The target was the DNA polymerase beta domain protein region from the Bacteroidota/Chlorobiota group, possibly a single domain of the protein: METTQNIANKLSKLKVRLKERYPISSMALFGSYARNEQTDTSDVDIMVEFDGKIGIRFIDLANEIEKALGLKVDLVSKKGIKEQYLNTILSDLIYV

The starting design was a 64-residue minibinder: MIEKIFKEIKEDVDLTKETRKFLLEILEELKKEGNPEEVLKKLPRIIRIRRNYRSIKRIYKRYQ

The site ran from a hydrophobic patch at target Ile56, Phe58 and Ile59, across a strand spanning Val73 to Ser77, to Gly80 and a helical stretch carrying Tyr85, Thr88, Ile89 and Asp92. The binder laid its third helix along this surface, while its second helix reached target Gly80 at one end and target Ile56 at the other. All structures and binding changes described here were predicted by a computational model, and none was observed in an experiment. Each round made one change to the running best, which at first was the starting design.

The first round, I5L, left computed binding about the same. Position 5 lay in the binder's first helix, and neither isoleucine nor leucine made steady contact with the target. Exchanging these similar side chains away from the interface appeared to matter little, and Ile5 stayed.

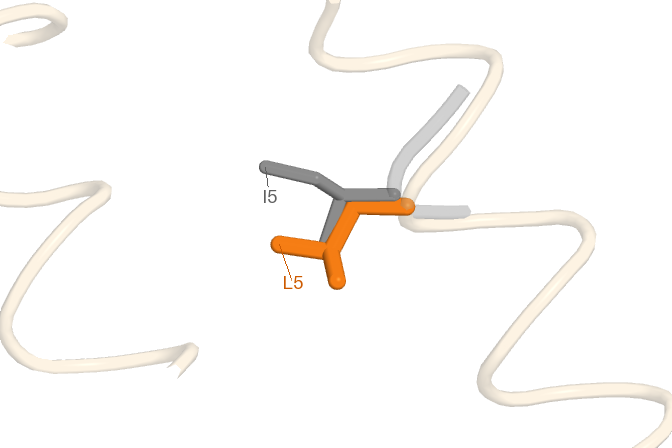
I5L, with the old side chain in gray and the new in orange; target residues are blue in the close-ups, though none is near enough to appear here. The close-ups each come from a single predicted structure, whose polar contacts are dashed; the description keeps to bonds found in a majority of the models.

L30R, in the second helix, was disfavored by the calculation. The leucine had rested against target Ile56, and with arginine the model could no longer place the binder with confidence. A long, charged side chain was probably a poor partner for that aliphatic surface.

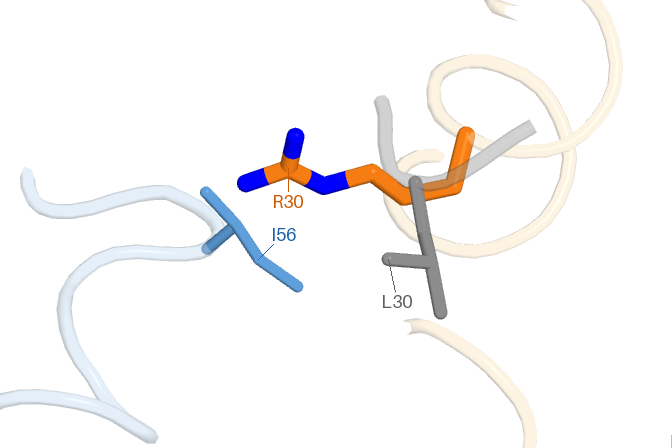
L30R beside target Ile56.

Y53P, in the third helix, was predicted to destabilize the complex. The tyrosine had lain against target Val76 and Gly80 and hydrogen bonded to Ser77, including its backbone. The proline variant had no reliable binding geometry. Proline both removes the ring and hydroxyl and tends to bend a helix, so either effect could have been responsible.

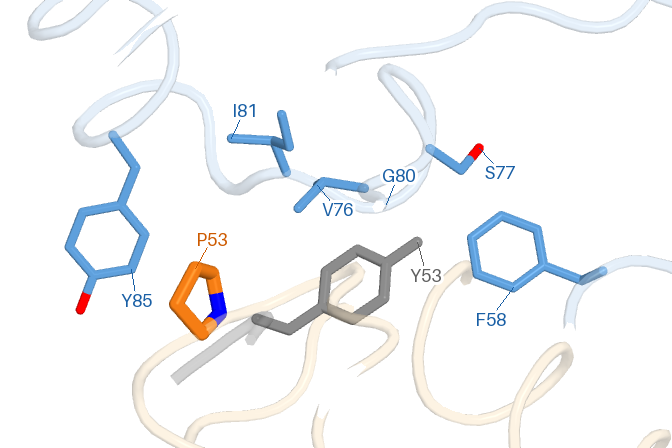
Y53P among target Phe58, Val76, Ser77, Gly80, Ile81 and Tyr85.

With I49W, one helical turn earlier, computed binding went down. Binder Ile49 had met the ring of target Phe58, whereas the tryptophan variant could not be docked convincingly. Since both side chains are hydrophobic, the likely trouble was fitting a bulky indole into that space.

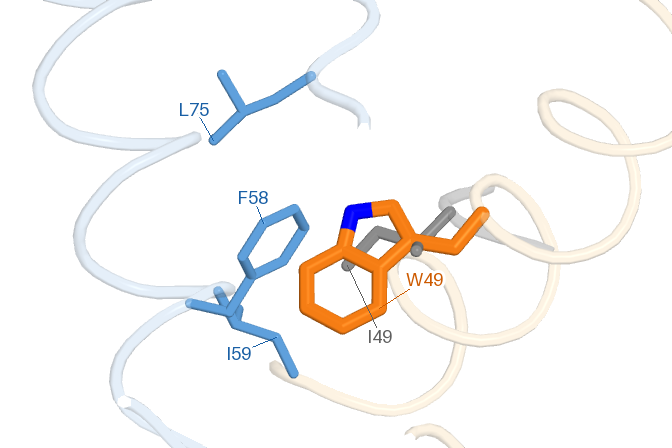
I49W with target Phe58, Ile59 and Leu75.

I26Q made the design less likely to bind, by the model. From the second helix, the isoleucine had covered target Gly55 and Ile56, and glutamine left the binder's placement uncertain. An amide on this nonpolar patch may have had to shed water without finding hydrogen bonds in return. The starting design remained the running best.

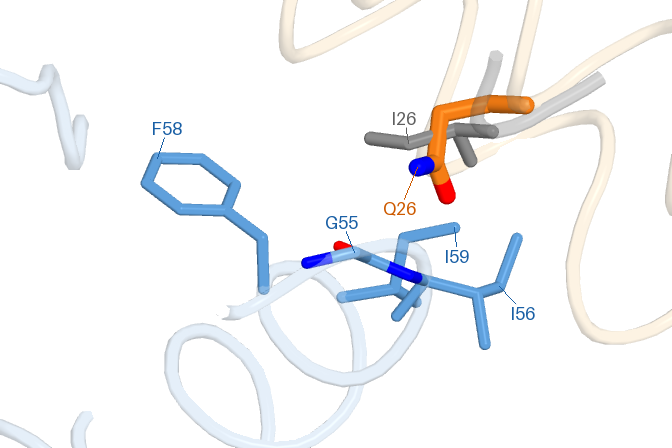
I26Q facing target Gly55, Ile56, Phe58 and Ile59.

F22Q, in the same helix, was favored by the calculation and was carried forward. The phenylalanine had pressed against target Ile54 and Phe58, while glutamine only grazed Phe58 and Ser77. Elsewhere, binder Asn52 gained a hydrogen bond to the backbone of target Leu75. Removing a bulky hydrophobic group may have let the third helix settle better against the target strand, since the glutamine itself made so little contact.

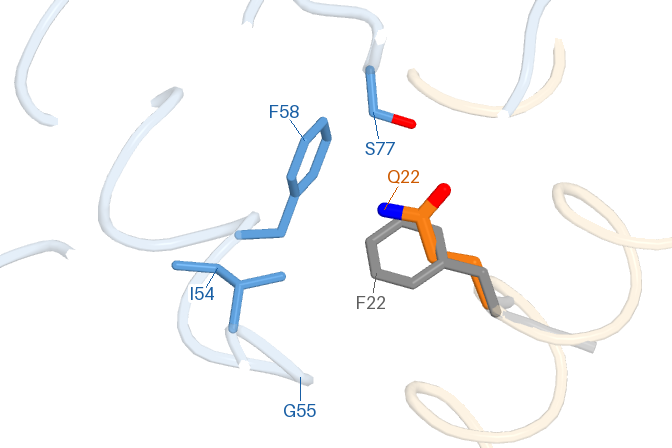
F22Q near target Ile54, Gly55, Phe58 and Ser77.

T16P, in the loop before the second helix, lowered computed binding relative to the new running best. Threonine had touched target Lys82 and hydrogen bonded to the backbone of Gly80. Proline touched both but had no donor for that bond. The bond from binder Asn52 to target Leu75 also disappeared, and a new contact between binder Tyr60 and target Gln84 apparently did not compensate.

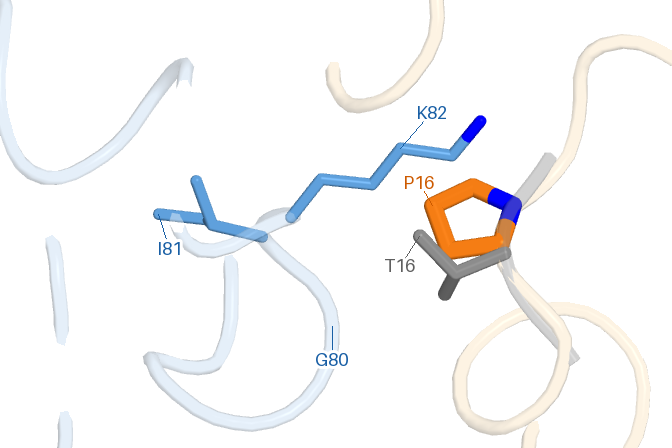
T16P alongside target Gly80, Ile81 and Lys82.

R62G, near the end of the third helix, made no clear difference to the prediction and was not kept. The arginine had formed a salt bridge with target Glu37 while sitting close to the like charge of target Arg35, so its net contribution may have been small. Glycine made no lasting contact. Binder Tyr60 gained interactions with target Arg35, Ile89 and Asp92, while binder Lys42, Asn52 and Ile59 lost theirs with target Asp60, Leu75 and Phe30, respectively. These shifts may also have cancelled out.

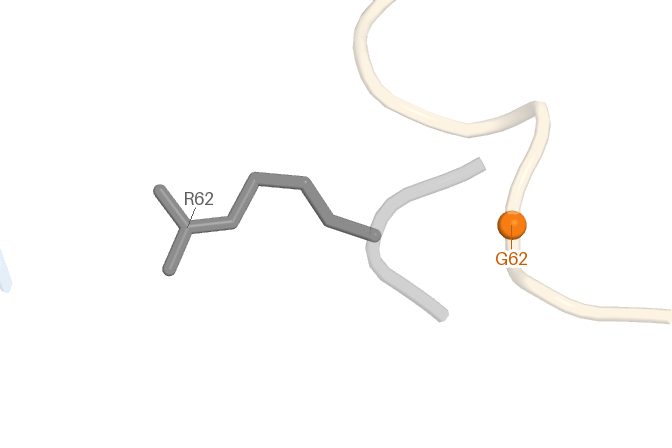
R62G, with the old binder superimposed on the new pose and no target residue close enough to draw.

L30I was predicted to weaken binding. Isoleucine still reached target Ile56, as leucine had, and binder Tyr60 picked up target Gln84. However, binder Lys42 lost its hold on target Ile59 and Asp60, and binder Arg45 parted from target Ala62. Together with the arginine result, this suggested that position 30 depended on leucine's shape as well as its hydrophobicity.

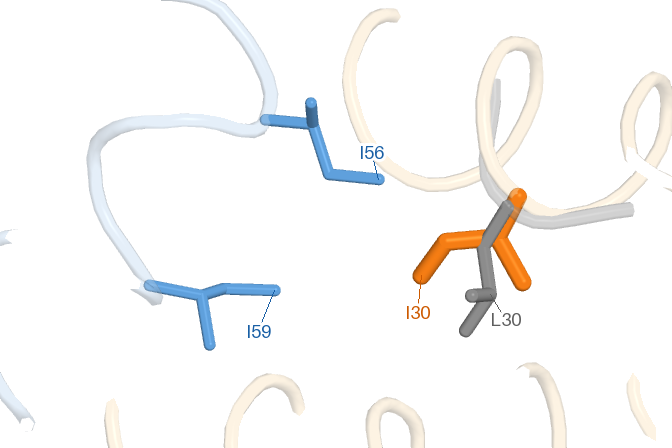
L30I next to target Ile56 and Ile59.

After I46F, in the third helix, computed binding was essentially unchanged. Isoleucine had sat against target Ile59, which the phenylalanine only brushed. Binder Ile49 now reached that same target residue, and binder Glu18 met target Lys79, perhaps making up the difference. The running best kept Ile46.

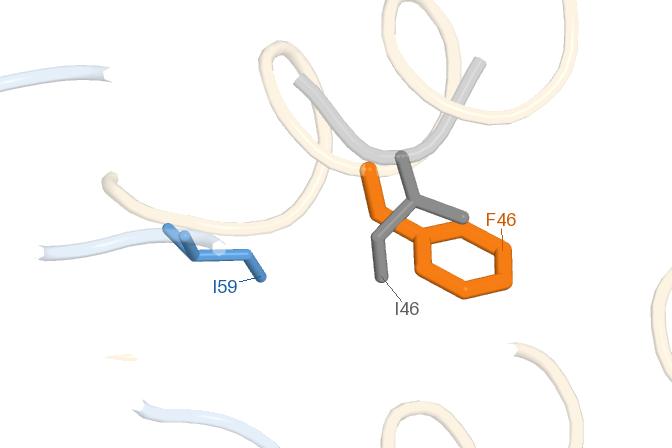
I46F opposite target Ile59.

R48L, also in the third helix, was neither favored nor disfavored by the calculation. The arginine had made salt bridges with target Glu66 and Asp74 and a hydrogen bond to the backbone of Val73, but it also lay against the positively charged target Lys72. Leucine had no steady partner, and the contacts of binder Arg45 with target Ala62 and binder Asn52 with target Leu75 were lost too. That so much could go without a predicted penalty suggested that repulsion and the cost of burying charge had offset arginine's attractions. The change was not adopted.

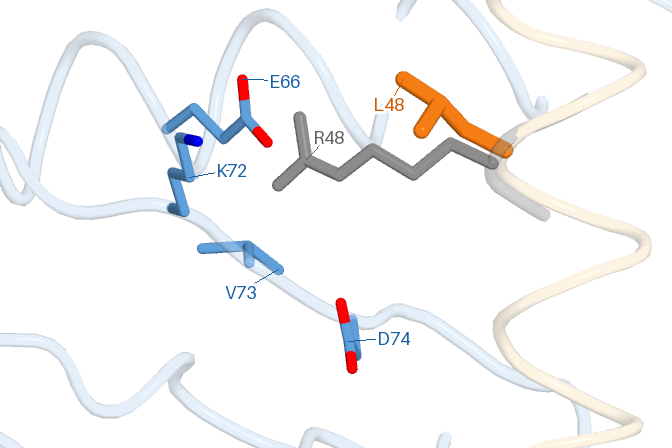
R48L with target Glu66, Lys72, Val73 and Asp74.

K42L made the design far less likely to bind, by the model. Early in the third helix, the lysine had leaned on target Ile56 and Ile59 and formed a salt bridge with Asp60. With leucine, no trustworthy arrangement of the complex emerged. Lysine's flexible hydrocarbon stem and charged tip probably suited this border between nonpolar and acidic surface in a way that a shorter, branched side chain could not.

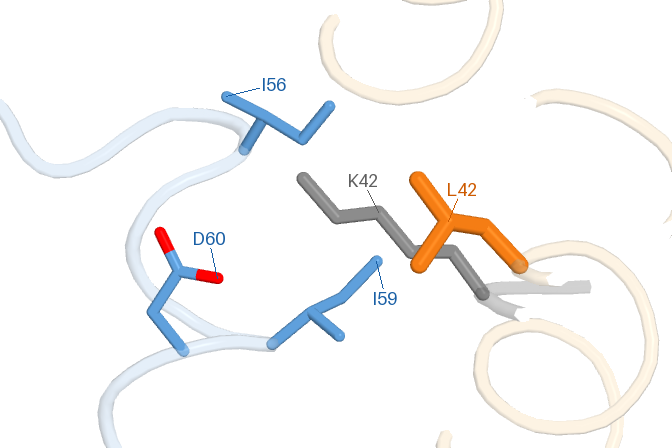
K42L near target Ile56, Ile59 and Asp60.

Computed binding fell with E29G, in the second helix. Glutamate had lain against target Ile56 and hydrogen bonded to its backbone, whereas glycine scarcely reached it. Loss of that bond was a plausible cause, and glycine's poor helix propensity may have added to it.

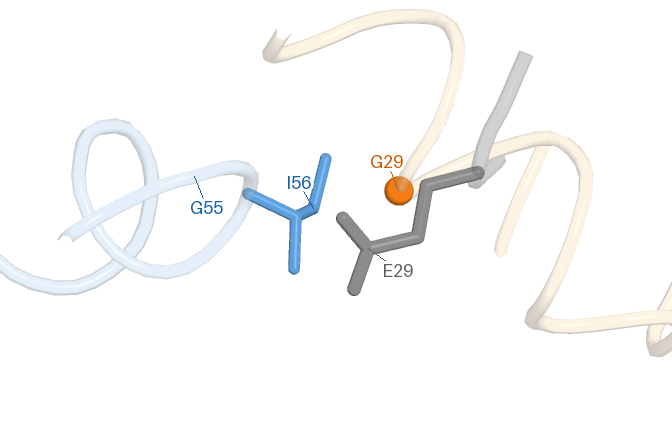
E29G beside target Gly55 and Ile56.

R48K was predicted to stabilize the complex, and it joined F22Q in the running best. Of arginine's contacts, lysine retained only the salt bridge to target Asp74, and it no longer crowded target Lys72. Binder Thr16 and Glu18 gained packing against target Gly80 and Lys79, respectively, while binder Lys42 lost target Ile59 and Asp60 and binder Arg45 lost target Ala62. One reading fitted all the residues tried here: arginine brought attraction and repulsion, leucine neither, and lysine attraction alone.

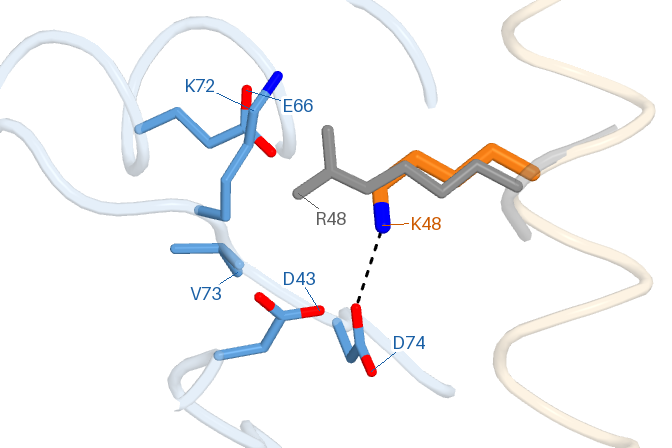
R48K among target Asp43, Glu66, Lys72, Val73 and Asp74.

Q22L was strongly disfavored by the calculation. Where glutamine had only skimmed the target, leucine settled against Gly55 and Phe58. Binder Lys48 gained a hydrogen bond to the backbone of target Val73, and binder Tyr53 exchanged packing against target Ser77 for a hydrogen bond to it. These contacts did not explain so large a drop, although leucine, like phenylalanine, was a hydrophobic residue that made more contact here than glutamine and fared worse.

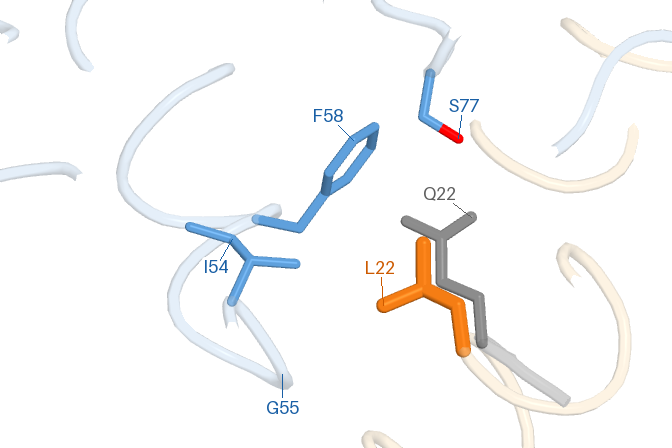
Q22L facing target Ile54, Gly55, Phe58 and Ser77.

With E29D, computed binding went down sharply. Aspartate still touched target Ile56 but lost glutamate's hydrogen bond to that backbone and its contact with Gly55. The charge was the same and the side chain one methylene shorter, so the likely issue was reach. This agreed with the glycine variant, which had lost the same bond.

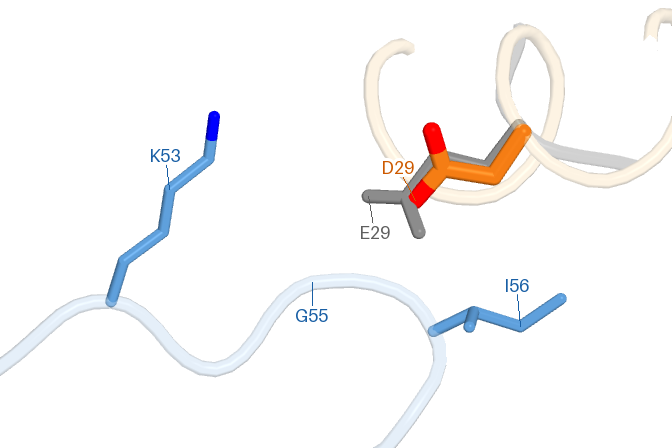
E29D with target Lys53, Gly55 and Ile56.

T19S, near the start of the second helix, made the design more likely to bind, by the model, and was kept. Threonine had hydrogen bonded to the backbone of target Gly80, while serine simply nestled against that residue. Binder Tyr53 also lost its packing against target Ser77. A smaller side chain may have fitted more easily here, but the contacts gave no clear reason for the gain.

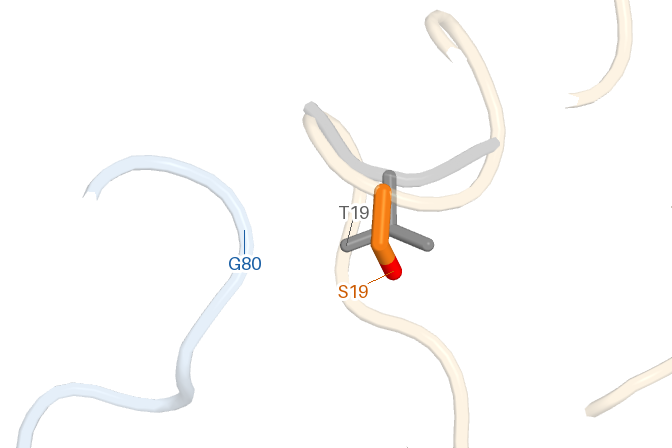
T19S next to target Gly80.

The overall best design carried T19S/F22Q/R48K, had a confidently modelled interface, and was predicted to be far more likely to bind than the start: MIEKIFKEIKEDVDLTKESRKQLLEILEELKKEGNPEEVLKKLPRIIKIRRNYRSIKRIYKRYQ

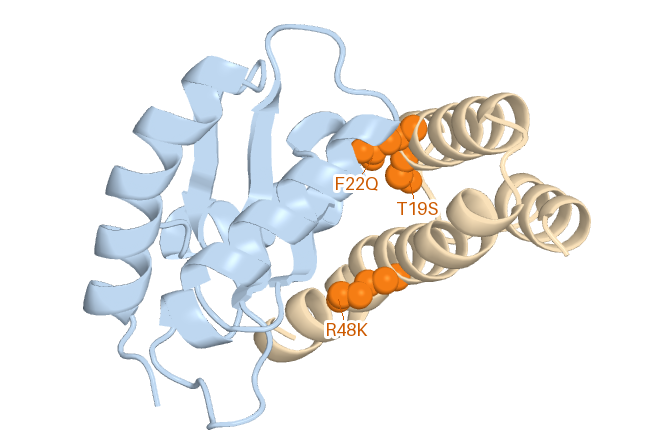
The whole final complex, with the target in pale blue, the binder in pale orange and the side chains of T19S/F22Q/R48K as orange spheres.

Taken together, the predictions favored a binder that covered the target's hydrophobic patch with aliphatic side chains of fitting shape: binder Ile26 and Leu30 on target Ile56, and binder Ile49 on target Phe58. They also favored side chains able to hydrogen bond to the target's backbone, with binder Glu29 reaching Ile56, binder Tyr53 reaching Ser77 and binder Thr16 reaching Gly80. Binder Asn52 made a similar bond to target Leu75, and binder Ile56, Tyr60 and Tyr63 covered the target surface from Tyr85 to Asp92, but these positions were never varied.

Elsewhere on the binder, the model preferred lysine at 48, paired with target Asp74 and clear of target Lys72, along with lysine over leucine at 42, serine over threonine at 19, and glutamine over either hydrophobic residue at 22. It tolerated the changes tried at 5, 46 and 62. The substitutions to avoid, by these predictions, were proline at 16 or 53, a polar or charged residue at 26 or 30, beta branching at 30, a bulky ring at 49, and a side chain shorter than glutamate at 29.